The target was the N-terminal domain of the B12-binding region of human methionine synthase. The site lay across its helices, where methionines and other hydrophobic residues sat among charged side chains.

Target sequence: QTDEWRNGPVEERLEYALVKGIEKHIIEDTEEARLNQKKYPRPLNIIEGPLMNGMKIVGDLFGAGKMFLPQVIKSARVMKKAVGHLIPFMEKEREETR

Starting nanobody sequence: EVQLVESGGGLVQAGGSLRLFCAASGFTFSGKFVAWLRQAPGKRREWVAMIYVLDRTYYADSVKDRFTISRDNAKNTVSLQMNSLKPEDTAIYFCAAEADEDDDDADDIAHWGQGTQVTVSS

Folding the sequences together gives this model.
Amino acid sequence: QTDEWRNGPVEERLEYALVKGIEKHIIEDTEEARLNQKKYPRPLNIIEGPLMNGMKIVGDLFGAGKMFLPQVIKSARVMKKAVGHLIPFMEKEREETR
Amino acid sequence: EVQLVESGGGLVQAGGSLRLFCAASGFTFSGKFVAWLRQAPGKRREWVAMIYVLDRTYYADSVKDRFTISRDNAKNTVSLQMNSLKPEDTAIYFCAAEADEDDDDADDIAHWGQGTQVTVSS
């Protein structure tokens, strides 16, 4: 079954994947965001933008009793996977400014 | 064997402060999702604060700007500094952490402590 959320902007896909705990596309989507250097000139911009927005939604759902801790941990693991993809580029950025 | 042990709870007057600690054995907090939750009598368990990758932190609105979660990797502890305490903060406080990832262990995703009582008197 085709998932309609895959048709939206990468930012909305990243947020959706974090909220739903979906790892399948997270590296692909994070790389798509990273390659858009006009919008995300630094890897940190992706973390502080759509990834943090997704985790804020997760926190709100958890506080409202609409998510339970196992789902929150799955979301945190998706976030960790996205951040893990960005870390080598953040390290390269740091070396270039040394 | 993994154990999470909370400490630092007790009785405090409204407006006061407490610092809770969660110490781990058989388990390392570094790089893991860790949360503090609380449960007051007759209420459902609610999250309070969480710390995750790159030490990013989030707080429930009811405790924002009053509570601070932090991680000390050298001591393998997570702590919760609680300031400006209110009677509504009275609860058992639990530490919970993301279990180590394992391809075969989908059922054991979180470790829990046994809880520490915090009582805030008016």
């Amino acid at each position: 079954q085709t998932d309609e959320w895959r048709n939206g902007p990468v930012e909305e896909r990243l947020e959706y994947a974090l909220v739903k705990g979906i790892e399948k596309h997270i590296i692909e989507d994070t790389e798509e965001a990273r390659l858009n250097q006009k919008k995300y000139p630094r890897p940190l911009n992706i973390i502080e933008g759509p990834l943090m927005n997704g985790m804020k939604i997760v926190g709100d759902l958890f506080g409202a009793g609409k998510m339970f801790l196992p789902q929150v941990i799955k979301s945190a693991r998706v976030m960790k996977k996205a951040v893990g993809h960005l870390i080598p580029f953040m390290e390269k950025e740091r070396e270039e400014t040394r | 064997e993994v154990q999470l042990v909370e400490s630092g709870g007790g009785l405090v007057q409204a407006g006061g402060s407490l610092r809770l600690f969660c110490a781990a054995s058989g388990f390392t907090f570094s790089g893991k999702f860790v949360a503090w939750l609380r449960q007051a009598p007759g209420k459902r368990r609610e999250w309070v604060a969480m710390i995750y990758v790159l030490d990013r932190t989030y707080y429930a609105d009811s405790v924002k700007d009053r509570f601070t979660i932090s991680r000390d990797n050298a001591k393998n502890t997570v702590s919760l500094q609680m300031n400006s305490l209110k009677p509504e903060d009275t609860a058992i406080y639990f530490c919970a952490a993301e279990a180590d990832e394992d391809d075969d262990d989908a059922d054991d995703i979180a470790h829990w402590g046994q809880g520490t009582q915090v009582t805030v008197s008016s």

All structures and changes in binding came from computation, not measurement. Residues were numbered sequentially along each chain, without an antibody numbering scheme. Each step made replacements in the template, the best nanobody so far.

## Step 1: Position 33

The first replacement was phenylalanine 33 to methionine in CDR1, where the ring had touched target Leu69, Val72, Ile73 and Ala76. The variant's predicted engagement with the target probably faded, so the template stayed. Met33 reached only target Ile73 and Ala76, suggesting that a flexible chain covered this hydrophobic patch less fully.

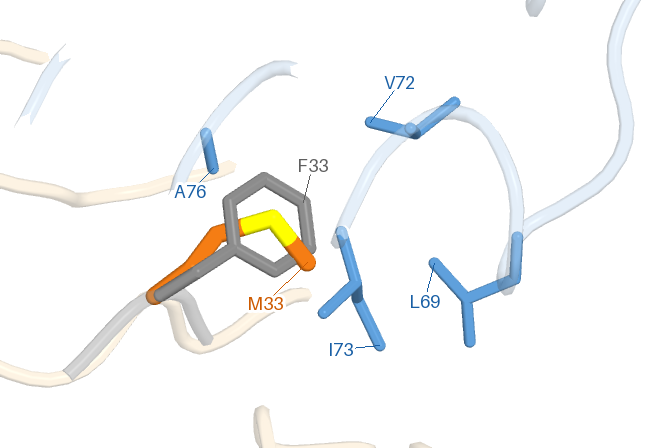
Phenylalanine 33 to methionine, with the old side chain gray, the new one orange, and target Leu69, Val72, Ile73 and Ala76 blue. Dashes in these pictures mark polar contacts in a single prediction; the text follows the consensus of the predictions, so the two can differ.

## Step 2: Positions 52 and 98

This step changed tyrosine 52 to tryptophan in CDR2 and glutamate 98 to methionine in CDR3. Tyr52 had touched target Met55 and Met79, while Glu98 had met target Ile73 and formed salt bridges with Arg77 and Lys80. The pair improved predicted affinity and entered the template.

Trp52 added target Val58, Ser75 and Ala76, and Met98 lay against target Ile73, Ala76 and Arg77. Broader nonpolar contact may have outweighed the lost salt bridges, though neither replacement was tested alone.

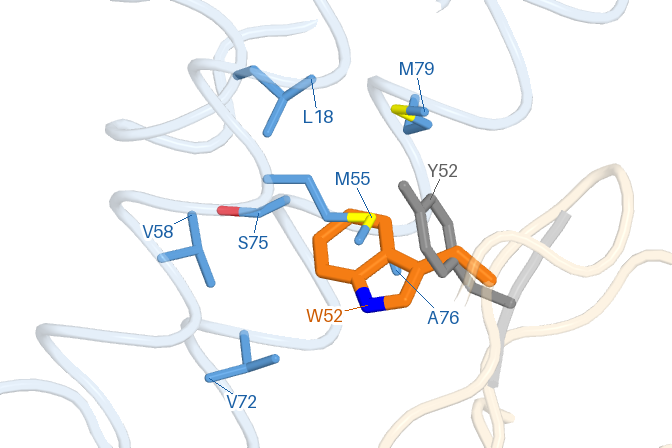
Tyrosine 52 to tryptophan, with target Met55, Val58, Ser75, Ala76 and Met79.

## Step 3: Positions 99 and 109

Next came alanine 99 to aspartate and isoleucine 109 to serine, both in CDR3. Ala99 had grazed target Arg77, and Ile109 had covered target Pro70, Ile73 and Arg77. With both in place, predicted binding was far weaker than for the template, which was kept. No reliable pose emerged, so lost hydrophobic cover and a poorly placed charge remained only possible causes.

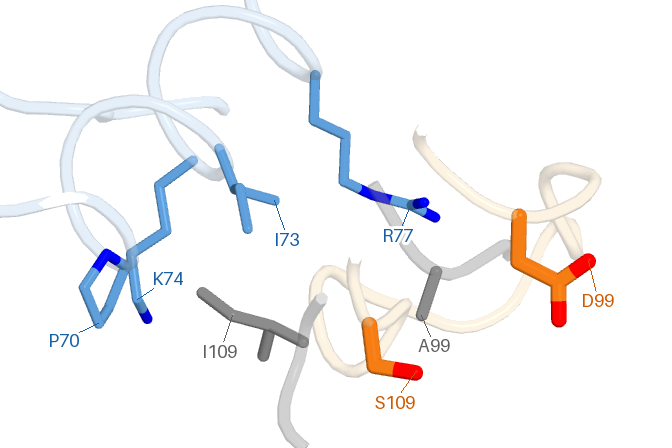
Isoleucine 109 to serine and alanine 99 to aspartate, with target Pro70, Ile73, Lys74 and Arg77.

## Step 4: Positions 52 and 58

The replacements were tryptophan 52 to asparagine and tyrosine 58 to histidine in CDR2. Trp52 had filled the patch around target Met55 and Met79, while Tyr58 had touched target Lys56 and Gly59 and hydrogen-bonded to Asp60. Following these changes, the nanobody was predicted to bind far more weakly, and both were dropped. Its placement was too uncertain to interpret, but small, polar asparagine plausibly suited the methionines poorly.

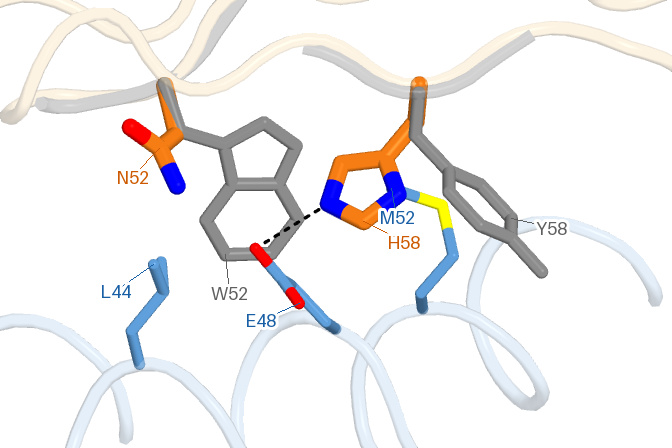
Tryptophan 52 to asparagine and tyrosine 58 to histidine, with the old binder laid onto the new pose near target Leu44, Glu48 and Met52.

## Step 5: Positions 52 and 58 again

The same residues, with the same contacts, were changed differently: tryptophan 52 to tyrosine and tyrosine 58 to aspartate. Carrying these, the modelled complex appeared far less stable, and the template stood.

Tyr52 touched only target Met52, Met55 and Met79, while Asp58 skimmed target Met55 and Lys56. Placing a negative charge where tyrosine had bonded to target Asp60 may have compounded the reduced packing.

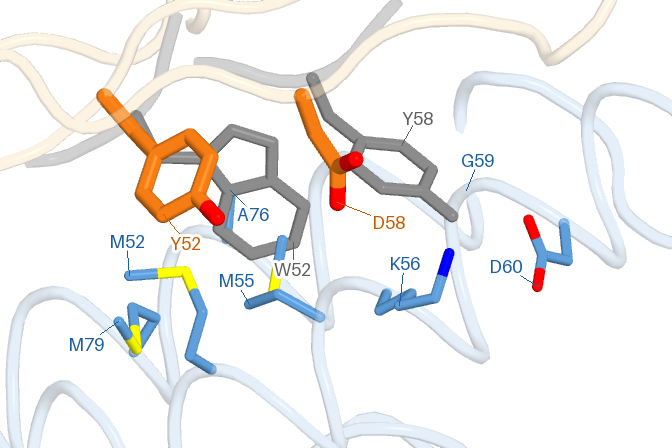
Tryptophan 52 to tyrosine and tyrosine 58 to aspartate, with target Met52, Met55, Lys56, Asp60 and Met79.

## Step 6: Positions 53 and 56

This step changed valine 53 to methionine and arginine 56 to tyrosine in CDR2. Val53 had touched target Met79, Lys80 and Val83, while Arg56 had paired with target Glu48 and rested on Met52 and Met55. Predicted engagement faded sharply, and the variant was set aside.

Met53 reached target Val83 and Ile87, and Tyr56 hydrogen-bonded to target Glu48 beside Leu44, Ile47 and Met52. The pose shifted, taking binder Phe33 off target Leu69, Val72 and Ile73. That displacement and the lost salt bridge probably outweighed the new contacts.

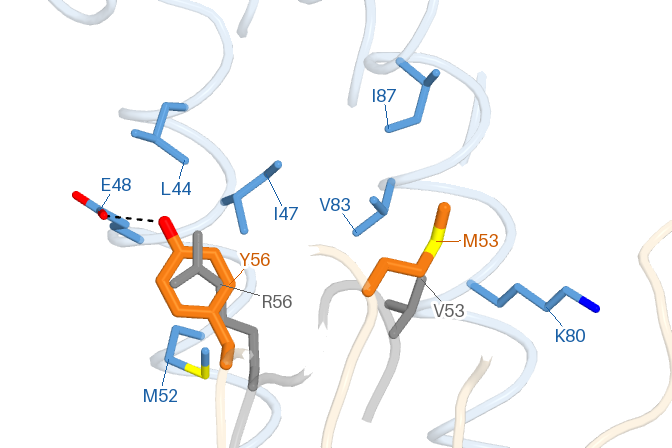
Arginine 56 to tyrosine and valine 53 to methionine, with target Leu44, Ile47, Glu48, Val83 and Ile87.

## Step 7: Position 58

A single replacement, tyrosine 58 to asparagine, removed the ring that had contacted target Lys56, Gly59 and Asp60. It improved predicted affinity and was carried forward. Asn58 sat against target Met55 and hydrogen-bonded to its backbone, suggesting that a compact, uncharged residue fitted better beside this helix.

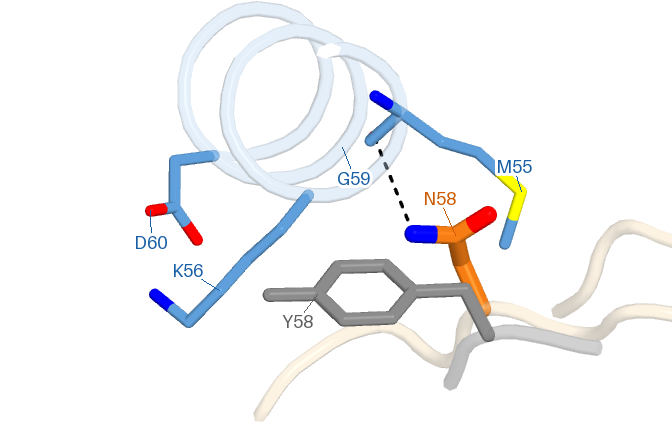
Tyrosine 58 to asparagine, with target Met55, Lys56, Gly59 and Asp60.

## Step 8: Positions 52, 56 and 58

Three replacements came together: tryptophan 52 to isoleucine, arginine 56 to leucine and asparagine 58 to glycine. All three old residues had touched target Met55, and Arg56 had also paired with target Glu48. With the trio in place, computed binding was far weaker than for the template, which remained. No dependable pose explained the loss, although removing an aromatic ring and a salt bridge together may have been too costly.

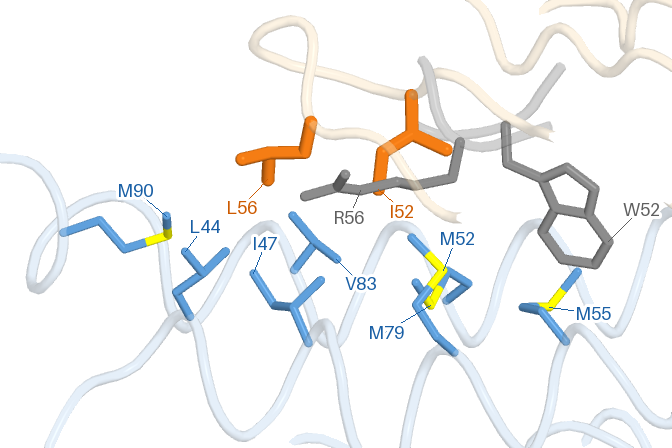
Tryptophan 52 to isoleucine and arginine 56 to leucine, with target Ile47, Met52, Met55 and Met79.

## Step 9: Positions 33 and 98

Next were phenylalanine 33 to leucine and methionine 98 to glutamate. Phe33 had spanned the patch from target Leu69 to Ala76, and Met98 had touched target Ile73 and Arg77. Following these changes, the nanobody was expected to bind more weakly, so neither was kept.

Glu98 regained its salt bridges to target Arg77 and Lys80, but Leu33 held only target Val72 and Ile73, and binder Trp47 left target Gly59 and Gly63. The lost packing may have outweighed the charge pairing.

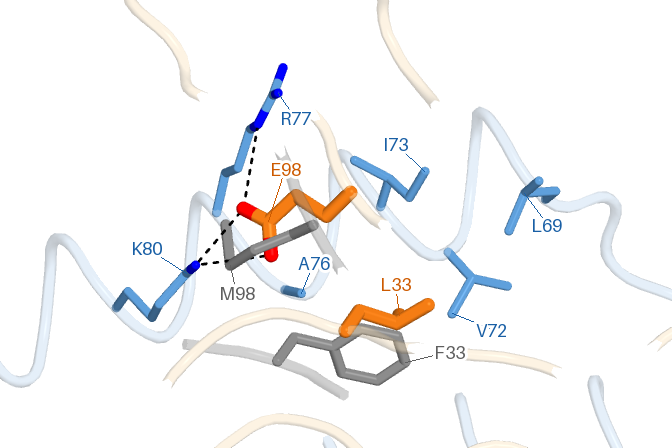
Phenylalanine 33 to leucine and methionine 98 to glutamate, with target Leu69, Val72, Ile73, Arg77 and Lys80.

## Step 10: Positions 52 and 109

This step combined tryptophan 52 to tyrosine with isoleucine 109 to asparagine. Trp52 had covered the patch around target Met55, and Ile109 had touched target Pro70, Ile73 and Arg77. Carrying both, the modelled complex appeared less stable, leaving the template unchanged.

Tyr52 met only target methionines, and Asn109 kept only target Ile73. As in step 3, a short polar residue at 109 may have suited this surface poorly, though its effect was not isolated.

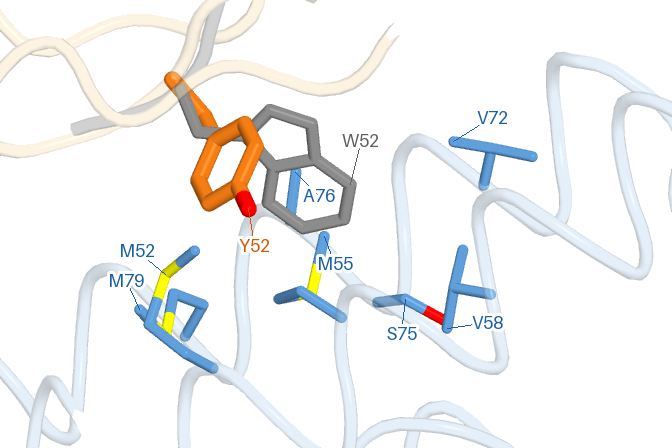
Tryptophan 52 to tyrosine, with target Met52, Met55, Val58, Ala76 and Met79.

## Step 11: Positions 29 and 98

The replacements were phenylalanine 29 to leucine in CDR1 and methionine 98 to glutamate. Phe29 had made no consistent target contact, while Met98 had touched target Ile73 and Arg77. The variant's predicted engagement faded, and it was discarded.

Glu98 again paired with target Arg77 and Lys80, while binder Trp47 and Trp52 lost some contacts. Phe29 may have supported the shape of CDR1, but the contacts did not settle the cause.

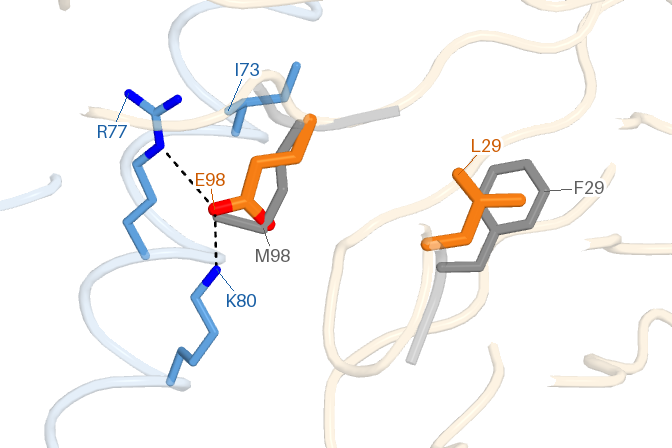
Methionine 98 to glutamate and phenylalanine 29 to leucine, with target Ile73, Arg77 and Lys80.

## Step 12: Positions 58, 98 and 109

This step changed asparagine 58 to glycine, methionine 98 to glutamate and isoleucine 109 to lysine. Asn58 had bonded to the backbone of target Met55, and the other two had shared target Ile73 and Arg77. The combination improved predicted affinity and became the template.

Gly58 only brushed target Met55, and Lys109 lay along target Ile73 and Lys74, near the like charge of Arg77. Glu98 restored the salt bridges to target Arg77 and Lys80. These may have helped, but steps 9 and 11 showed that they did not guarantee a gain.

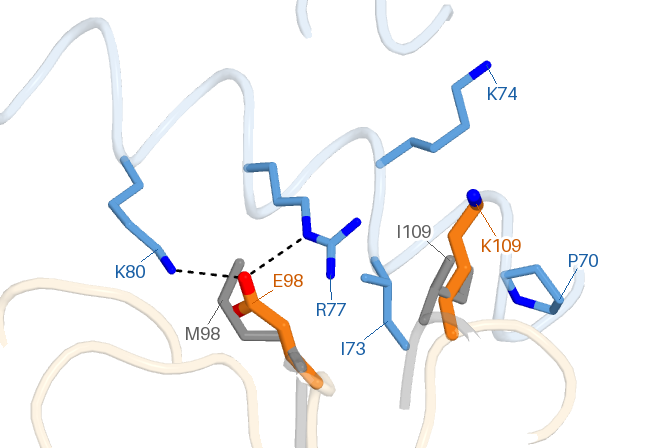
Methionine 98 to glutamate and isoleucine 109 to lysine, with target Ile73, Lys74, Arg77 and Lys80.

## Step 13: Positions 33 and 52

Next came phenylalanine 33 to leucine and tryptophan 52 to tyrosine. Phe33 had retained its original contacts, and Trp52 had added target Leu18 to its patch. With both replacements in place, predicted binding was about the same as for the template, which was retained.

Leu33 touched only target Ala76, and Tyr52 only target Met55 and Met79. Gains elsewhere may have compensated: the backbone of binder Gly31 hydrogen-bonded to target Lys80, and binder Leu37 met target Phe62.

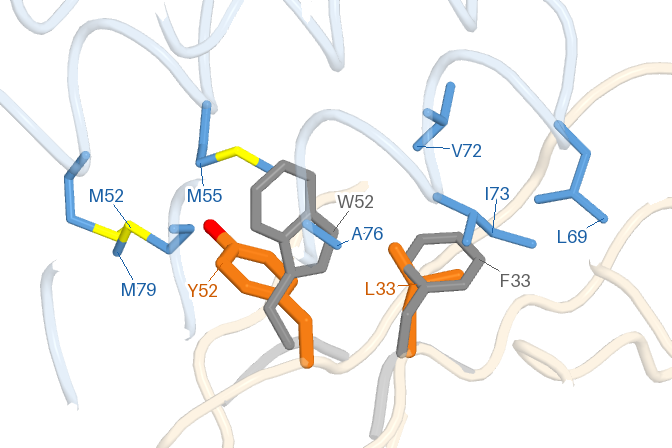
Tryptophan 52 to tyrosine and phenylalanine 33 to leucine, with target Met55, Leu69, Ile73, Ala76 and Met79.

## Step 14: Positions 52, 58 and 109

The replacements were tryptophan 52 to tyrosine, glycine 58 to threonine and lysine 109 to isoleucine. Trp52 and, faintly, Gly58 had touched target Met55, while Lys109 had touched target Ile73 and Lys74. Following these changes, the nanobody was predicted to bind about as strongly as before, so the template stayed.

Tyr52 kept target Met55 and Met79, Thr58 made only glancing contact, and Ile109 covered target Pro70 and Ile73. Relief of charge repulsion may have balanced the smaller ring's reduced reach.

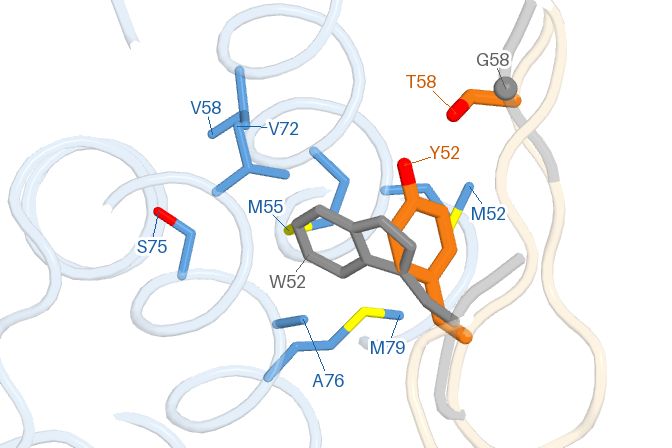
Tryptophan 52 to tyrosine and glycine 58 to threonine, with target Met52, Met55, Val58 and Met79.

## Step 15: Positions 52 and 109 again

This step changed tryptophan 52 to phenylalanine and lysine 109 to isoleucine. Trp52 had spread around target Met55 and Met79, and Lys109 had sat near target Arg77. Carrying both, the modelled complex appeared slightly more stable, and this design became the template.

Phe52 nestled among target Met52, Met55 and Met79, while Ile109 touched target Pro70, Ile73, Lys74 and Arg77. A nonpolar ring among methionines and the removal of a repelling charge could each have contributed.

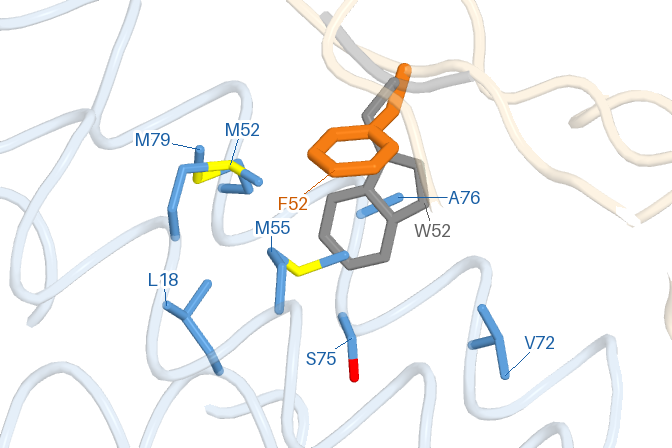
Tryptophan 52 to phenylalanine, with target Leu18, Met52, Met55, Ala76 and Met79.

## What the predictions favored

The best design came from step 15 and was predicted to bind far more strongly than the start. It differed by just two replacements, tyrosine 52 to phenylalanine and tyrosine 58 to glycine.

Final sequence: EVQLVESGGGLVQAGGSLRLFCAASGFTFSGKFVAWLRQAPGKRREWVAMIFVLDRTGYADSVKDRFTISRDNAKNTVSLQMNSLKPEDTAIYFCAAEADEDDDDADDIAHWGQGTQVTVSS

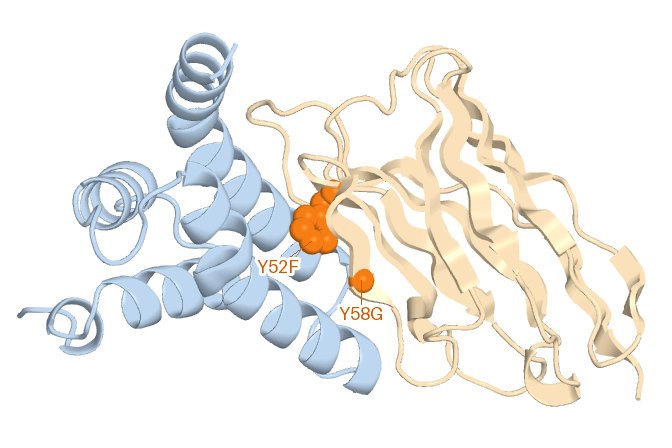
The final complex, with the target pale blue, the binder pale orange and the side chains that differ from the start as orange spheres.

The predictions favored a hydrophobic center on the binder: an aromatic residue at 52 against the target's methionines, Phe33 on the neighboring helix patch, and framework Leu37, Trp47 and Trp112 around target Phe62 and Leu69. Position 58 did best with a small, uncharged residue, and position 109 with enough hydrocarbon to lie along target Ile73, whether isoleucine or lysine.

Around that center, they favored complementary charges, with binder Arg56 facing target Glu48, and binder Glu98 and Glu101 facing the target's basic patch at Arg77. Methionine also served at 98.

The choices to avoid, mostly inferred from combined replacements, were nonaromatic residues at 52, aspartate at 58 or 99, short polar residues at 109, and giving up the salt bridge at 56.